# Side-chain preferences of a minibinder against an Alloalcanivorax Hpt domain

A surface that mixes hydrocarbon with charge poses a double problem: a binder must cover the nonpolar groups without stranding the polar ones away from water or a partner. The site considered here, on an Hpt domain-containing protein from Alloalcanivorax, is of this kind, with helices that set leucine, isoleucine and methionine beside acidic, basic and neutral polar side chains. All structures and outcomes below are computed predictions, and real binding may differ.

Target sequence: MQEPAVLNDGVIAELRDIMGGDFETLVESYRQDGRQRLDALQQAIREGHAEGVRQQAHSFKGSSGNLGAQRVSALCLEMEQLARDDQVDAAGDRLAALEQAFEESCQALGAQPA

Starting minibinder, 78 residues: SKKEKAERAKKAVENALKALKKNFPEQVKQFEDQPIEDLPDIILMILRILREDPDPEKRKELKEILAPVEEELKKQLQ

Predicted starting complex, target first:
């Protein structure tokens, strides 16, 4: 329907309010986990493993949505749906956009004032 | 050791999830299709429930569940 902004600013503002200085810890953990998930997605795509793509995309969608990384979450939803339909190559075509959205999300999360 | 860190993280996640299922069963149901595997997962789940604006006493209970897992995450990243 509509391409979402990289971050949901309302969600991020609330998370910062609740966690205070610990928000940076959560962001660092998300960055490490997201890189691992991107590597796993790439591997599953190389192998033509549709279930692997679906499972990783589903989990990444959930964690990204809960953090407010809504563009990442939307791309994960697309990849999950494509993998469910056994369209692994088409899901693979989304990987570059997903990596870019993830990097932009992490940069915006790290650049926000305390 | 790495094994001891992993065991502490797993136990903290299990304890928090058990407390959430006991005290916030309806709220936890909305996450039943999401894997809760590590400390960030459980923390984000708690924060999501807090954003749904529970009454002040429930907010306090959620923050009490959150504090130990938040502390463990800080230790894991040191």
């Amino acid at each position: 329907m509509q391409e979402p902004a990289v971050l949901n600013d309302g969600v991020i503002a609330e998370l910062r309010d609740i966690m205070g200085g610990d928000f940076e810890t959560l962001v660092e953990s998300y960055r490490q986990d997201g890189r691992q998930r991107l590597d796993a997605l790439q591997q599953a795509i190389r192998e033509g493993h549709a279930e692997g793509v679906r499972q990783q995309a589903h989990s990444f969608k959930g964690s990204s949505g809960n953090l407010g990384a809504q563009r990442v979450s939307a791309l994960c939803l697309e990849m999950e749906q494509l993998a469910r339909d056994d369209q692994v190559d088409a899901a693979g075509d989304r990987l570059a956009a997903l990596e870019q959205a993830f990097e932009e999300s992490c940069q915006a999360l790290g650049a926000q004032p305390a | 050791s790495k094994k001891e860190k992993a065991e502490r993280a797993k136990k903290a996640v299990e304890n928090a999830l058990k407390a959430l299922k006991k005290n916030f069963p309806e709220q936890v149901k909305q996450f039943e299709d999401q894997p809760i595997e590590d400390l960030p997962d459980i923390i984000l789940m708690i924060l999501r429930i807090l954003r749904e604006d529970p009454d002040p006493e429930k907010r306090k209970e959620l923050k009490e569940i959150l504090a130990p897992v938040e502390e463990e995450l800080k230790k894991q990243l040191q």

The binder meets the site through a loop and its third and fourth helices. Each variant makes one edit to the incumbent, the best binder design so far, and is compared with it. An edit is carried forward only if the variant ranks higher.

(1) R51→Y replaces a helix 3 arginine that rests against target V11 and E14 and forms a salt bridge with the latter. The variant ranks lower. It cannot be placed reliably on the target, so its contacts are unknown. Losing the charge pair may be costly in the starting interface, though this need not make arginine essential in every setting.

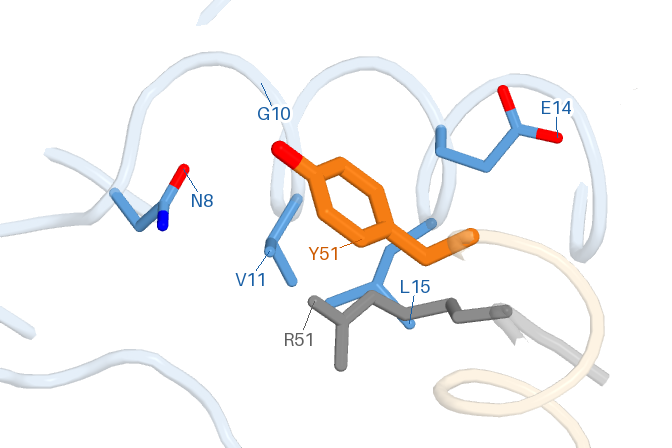
R51→Y beside target V11, E14 and L15, with the old side chain in gray, the new one in orange and target residues in blue. These views use one predicted model apiece and draw its polar contacts as dashes; a bond that most other predictions lack is treated as absent in the text.

(2) L47→V shortens a helix 3 leucine lying against target L15, I18 and M19. The ranking is about the same. Valine keeps L15 and I18 but gives up M19, while binder L73 and L77 gain contact with target L26 and S29, respectively. A smaller branched side chain apparently covers enough of this nonpolar patch.

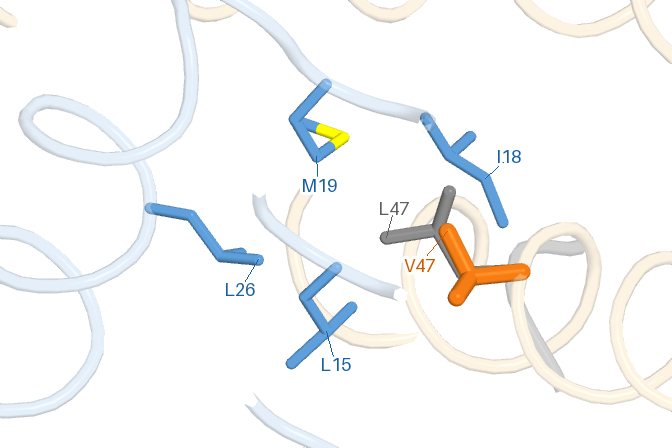
L47→V among target L15, I18, M19 and L26.

(3) R48→E reverses the charge of a helix 3 residue that hydrogen-bonds to target N66. This edit is expected to hurt. No dependable bound arrangement emerges, which leaves the cause uncertain, but glutamate is shorter than arginine and cannot replace it as a hydrogen-bond donor.

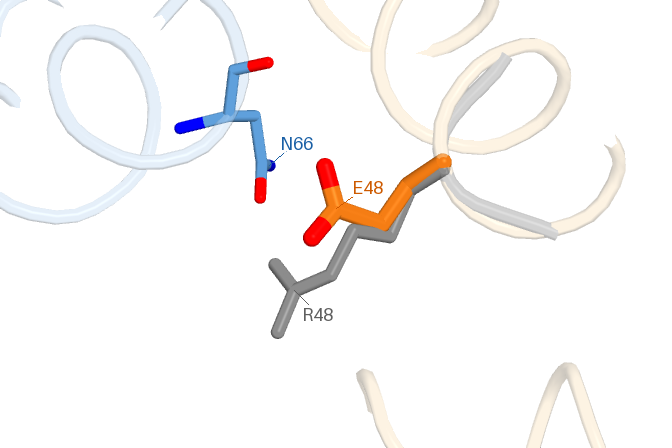
R48→E near target N66, with the variant laid onto the earlier design's pose.

(4) D38→N exchanges a loop aspartate, close to the like charge of target D33, for its neutral amide. The modelled interaction gets much stronger, and the variant becomes the incumbent. Asparagine hydrogen-bonds to target D33, so a repulsion probably turns into an attraction with almost no change in size. Nearby, binder P35 gains contact with target H58, and binder D41 forms a salt bridge with target R37, although it also approaches the negative charge of target D33.

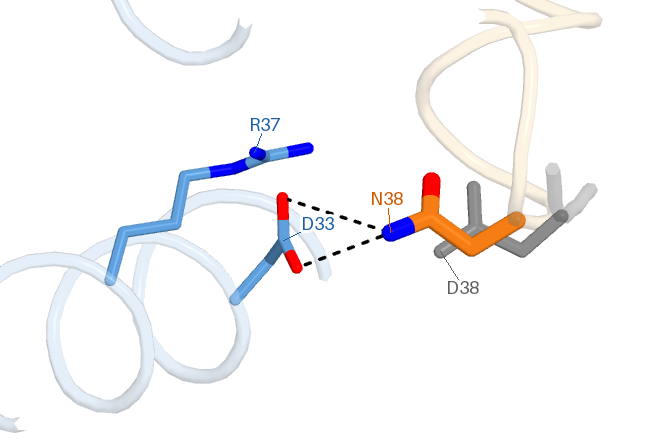
D38→N with target D33 and R37.

(5) L47→A cuts the leucine facing target L15, I18 and M19 back to a methyl group. The variant underperforms in silico. Alanine only grazes L15 and I18, and a new contact between binder L44 and target L15 evidently does not compensate. Taken with the valine result, this suggests that the position tolerates some shortening but needs enough hydrocarbon to reach the patch.

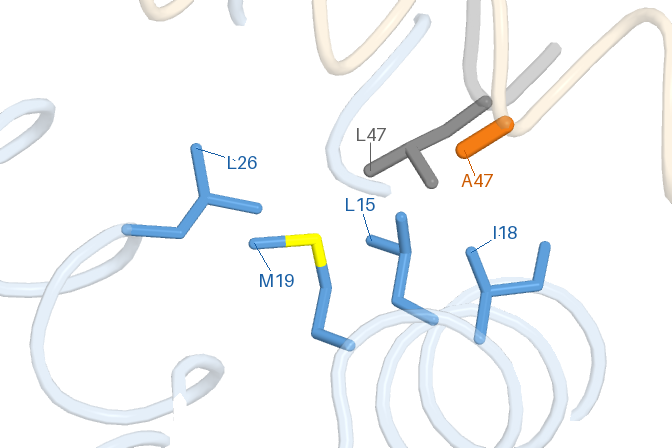
L47→A facing target L15, I18, M19 and L26.

(6) E70→L replaces a helix 4 glutamate that touches target M19 and D22, with its charge close to that of D22. The variant ranks higher and takes over as incumbent, carrying both N38 and L70. Leucine lies against the same target residues. It probably helps by removing the repulsion between carboxylates, and its hydrocarbon is also compatible with the neighbouring methionine.

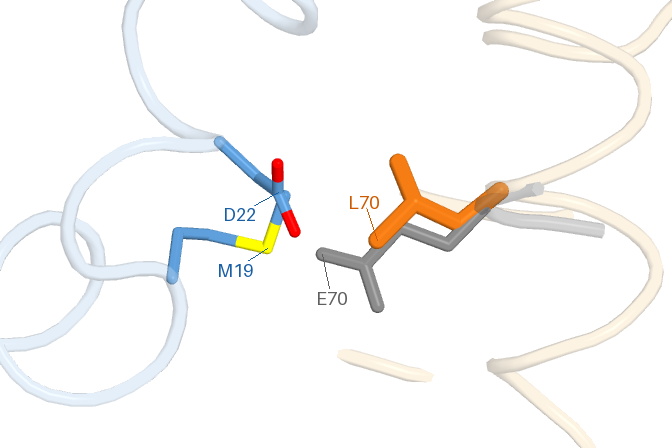
E70→L next to target M19 and D22.

(7) L70→V shortens the newly placed leucine, which contacts target M19 and D22. Little changes in the ranking, so leucine stays. Valine retains only D22, while binder I43 settles against target L26. Since the M19 contact can go without evident cost, the preceding gain seems to owe more to removing the charge than to leucine's particular shape.

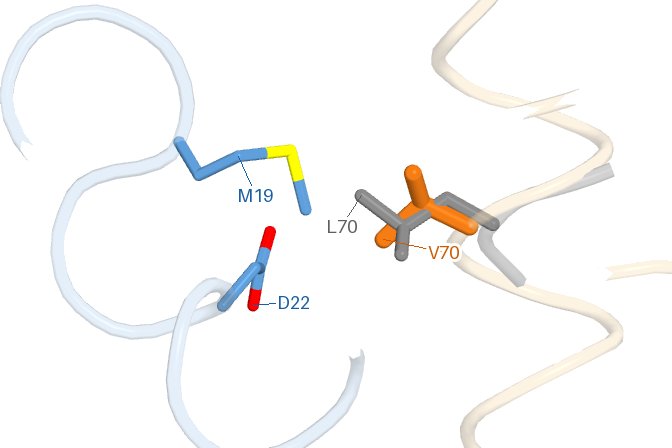
L70→V alongside target M19 and D22.

(8) L73→Y puts an aromatic ring in place of a helix 4 leucine resting on target T25 and S29. The modelled interaction gets weaker. Tyrosine keeps those contacts and adds a hydrogen bond to target Q32, but binder L44 loses contact with target N66. The larger ring may shift the binder, and a hydrogen bond that must compete with water may not repay the disturbance.

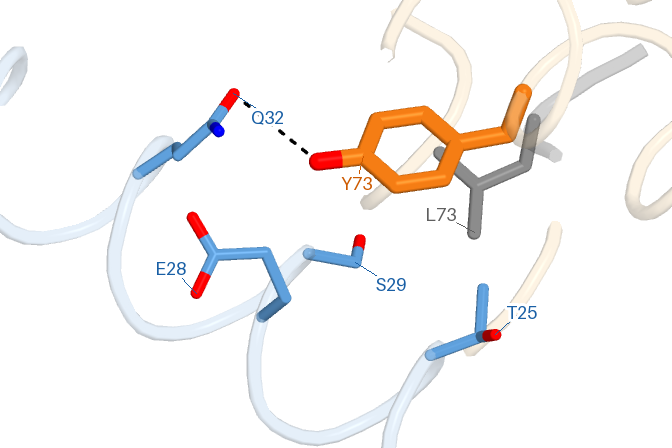
L73→Y with target T25, E28, S29 and Q32.

(9) K74→Y changes the helix 4 lysine that forms a salt bridge with target D22. The result ranks below the incumbent. Tyrosine hydrogen-bonds to D22 and lies against both D22 and T25, and binder I43 gains contact with target L26. Despite this added contact, a neutral hydroxyl appears to be a poorer partner for the aspartate than a positive charge.

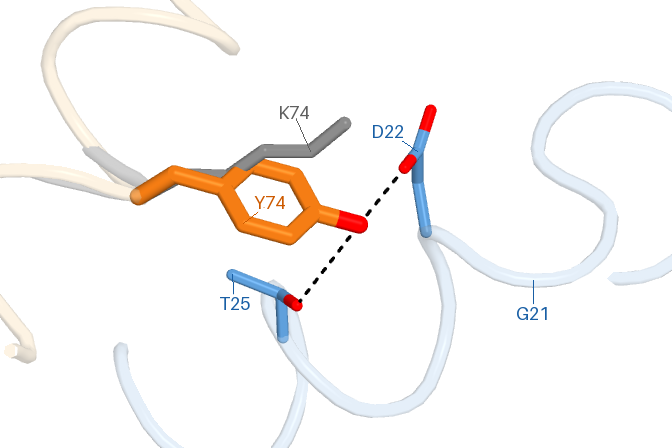
K74→Y near target G21, D22 and T25.

(10) L50→K introduces a charge at a helix 3 position where leucine covers target I18. The variant ranks far lower. Lysine hardly reaches I18, and binder P40, L44 and R51 lose their respective contacts with target D33, S63 and L15. Isoleucine offers an ammonium group no partner, and the mismatch plausibly loosens the fit along the helix.

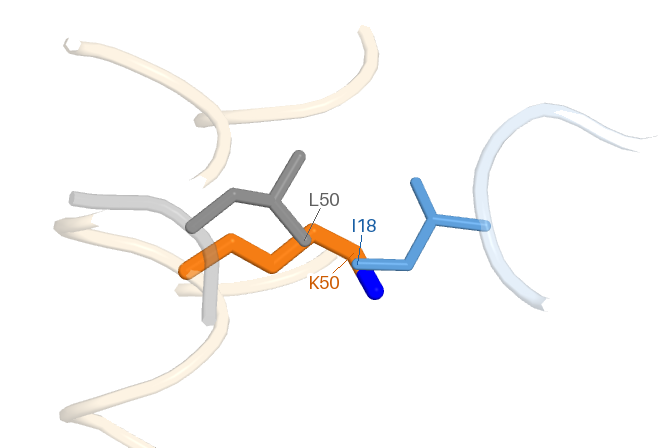
L50→K opposite target I18.

(11) I43→K replaces a helix 3 isoleucine that, in the incumbent, only brushes target L26. In silico, the variant underperforms by a wide margin. Lysine hydrogen-bonds to target S29 and the backbone of L26. Binder R51 gains contact with target I18, and binder L77 with target S29 and Q32, but binder P40 leaves S29 and binder L44 leaves target L26 and N66. The likely cost is that of burying a charge and displacing its neighbours, which can arise even where the original residue makes little contact.

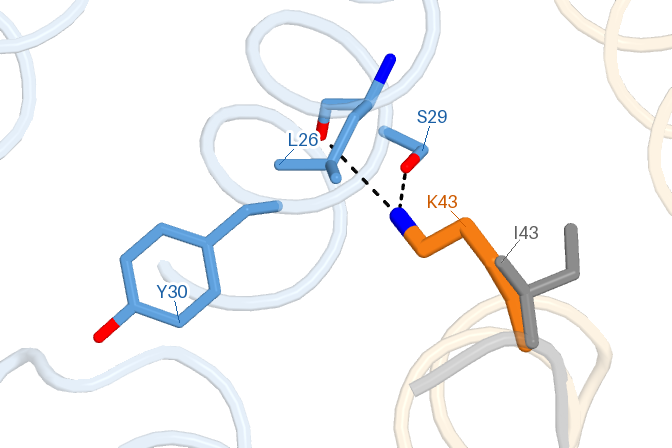
I43→K among target L26, S29 and Y30.

(12) L77→K alters a leucine near the end of helix 4 that sits against target T25 and E28. The change is expected to hurt. Lysine keeps only a faint contact with T25 and forms no salt bridge with E28. Elsewhere, binder I43 gains target L26 and binder P40 loses target D33. A nearby acid is apparently not enough to make up for the lost leucine packing.

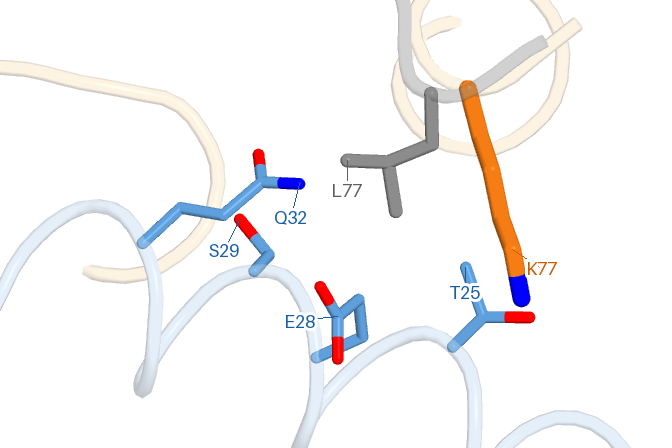
L77→K beside target T25, E28, S29 and Q32.

(13) A67→K lengthens a helix 4 alanine that has no consistent contact with the target. The variant ranks level with the incumbent. Lysine finds no lasting partner either, and presumably keeps its charge in water, away from the interface.

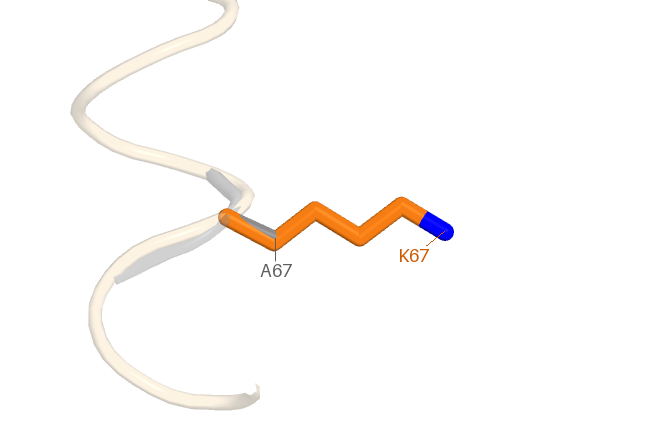
A67→K, with no target residue close enough to be drawn.

(14) E37→H replaces a loop glutamate in marginal contact with target R37 and S59. The modelled interaction is essentially unchanged, and glutamate is retained. Histidine makes a hydrogen bond to S59, which may be worth little more than the bonds to water it replaces.

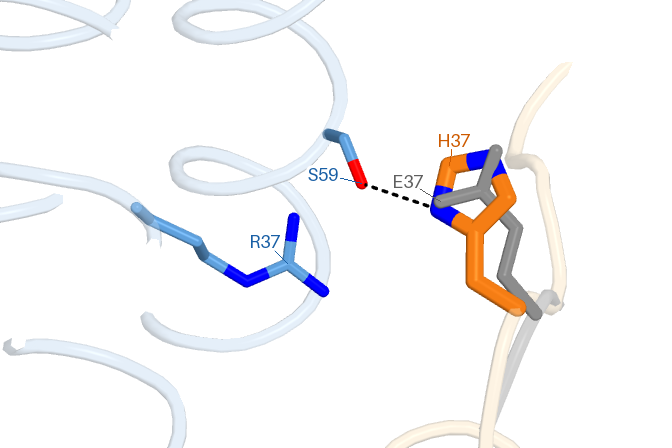
E37→H near target R37 and S59.

(15) P40→L exchanges a helix 3 proline that contacts target S29 and D33 for a longer nonpolar residue. This variant outperforms the incumbent in silico and replaces it, adding L40 to N38 and L70. Leucine keeps the proline's contacts and also reaches target Y30, while binder L77 gains target S29. Binder D41 loses both its salt bridge to target R37 and its unfavourable proximity to target D33, and binder L47 loses target I18. Packing against the tyrosine is a plausible source of the gain, although removing proline may also change the local backbone.

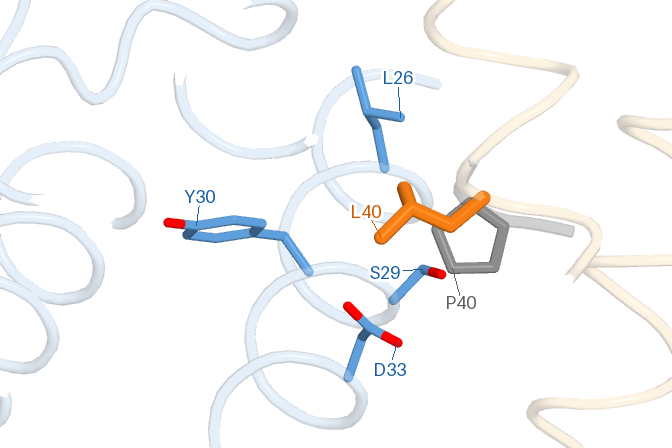
P40→L among target L26, S29, Y30 and D33.

(16) R51→Y is now made in the current incumbent, where arginine touches target V11, E14 and L15 and forms a salt bridge with E14. The two designs rank about equally, and arginine stays. Tyrosine lies against E14, L15 and I18, and binder L47 regains target I18. Ring packing may offset the lost charge pair once the rest of the interface is better seated, which would explain why the same edit ranks lower in the starting design.

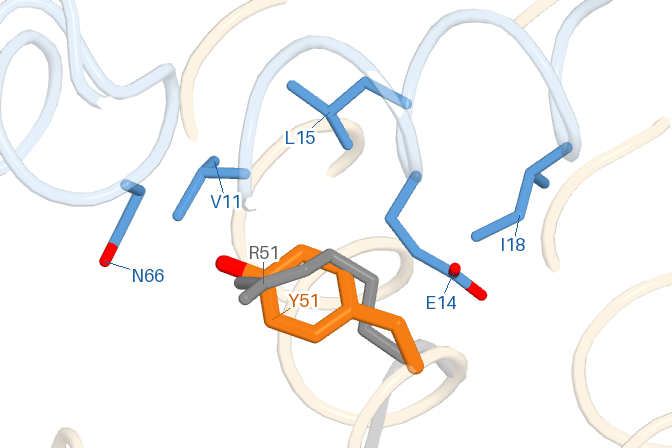
R51→Y with target V11, E14, L15 and I18.

(17) Q34→E places a negative charge on a loop residue that hydrogen-bonds to target N66. The edit is expected neither to help nor to hurt. Glutamate preserves the bond, and binder L47 again picks up target I18. Both side chains can accept a hydrogen bond from asparagine, which may be all that this contact requires.

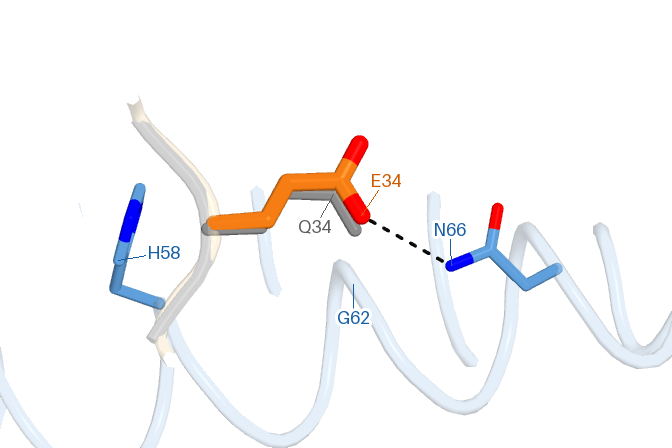
Q34→E near target H58, G62 and N66.

(18) D33→K reverses the charge of the binder's own D33, a loop residue whose backbone hydrogen-bonds to target H58. The ranking holds steady. Lysine makes the same bond, with binder L47 once more contacting target I18. Because the link runs through the main chain, the side chain probably matters little.

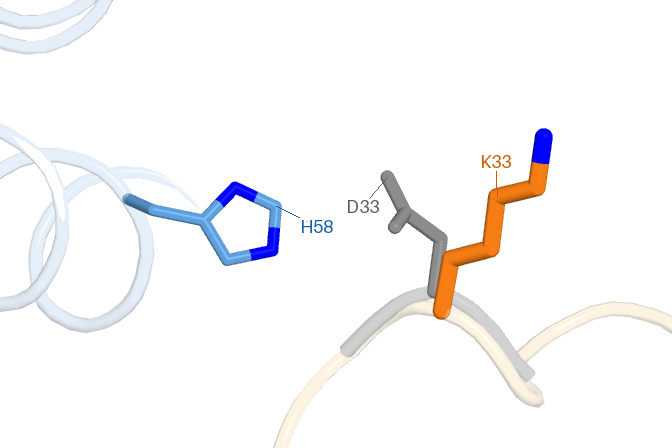
Binder D33→K beside target H58.

(19) L70→V shortens the leucine against target M19 and D22, this time with binder L40 present. The modelled interaction stays about as strong, and the edit is not kept. Valine here touches both target residues. Binder L47 gains target I18, while target S59 loses its contact with binder P35 and its hydrogen bond to binder E37. Either uncharged aliphatic residue seems adequate at this position.

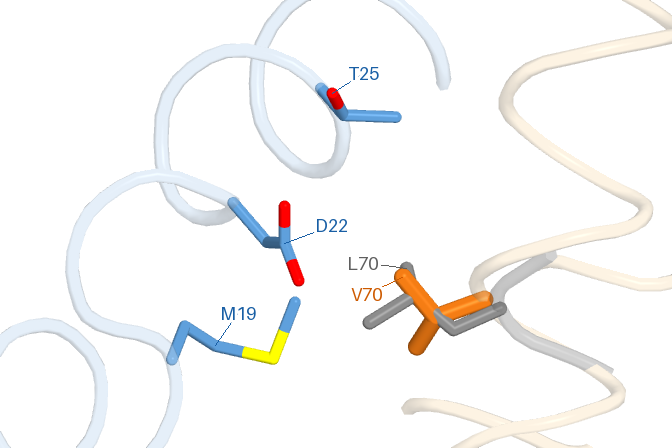
L70→V with target M19, D22 and T25.

The best design overall is variant 15, which carries D38→N/P40→L/E70→L. It ranks far higher than the start, and its interface is predicted with confidence.

Final sequence: SKKEKAERAKKAVENALKALKKNFPEQVKQFEDQPIENLLDIILMILRILREDPDPEKRKELKEILAPVLEELKKQLQ

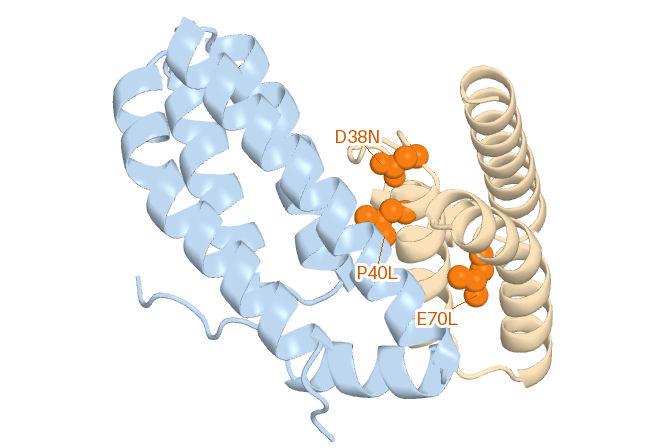
The whole final complex, with the target in pale blue, the binder in pale orange and the side chains that differ from the start as orange spheres.

The predictions favor a binder with a nonpolar face on helix 3. Binder L40 reaches target Y30, L47 meets target L15, M19 and L26, and L50 covers target I18. Position 47 accepts valine, but alanine appears too small. Binder L44 lies against target L26, S63, N66 and L67, although no variant tests it. On helix 4, leucine is preferred to tyrosine at 73 and to lysine at 77, both facing target T25 and S29.

Around this face, the predictions favor neutral or complementary partners for the target's acids: asparagine at binder 38 for target D33, and leucine or valine at binder 70 together with lysine at 74 for target D22. Arginine at binder 51 pairs with target E14, and tyrosine matches it only in the improved design. Target N66 takes hydrogen bonds from binder R48 and Q34, while binder positions 33, 34, 37 and 67 tolerate the substitutions tried. The features to avoid are acids at binder 38, 48 and 70, lysine at 43 or 50 above all, and tyrosine at 73 or 74, where a new hydrogen bond comes with a weaker modelled interaction.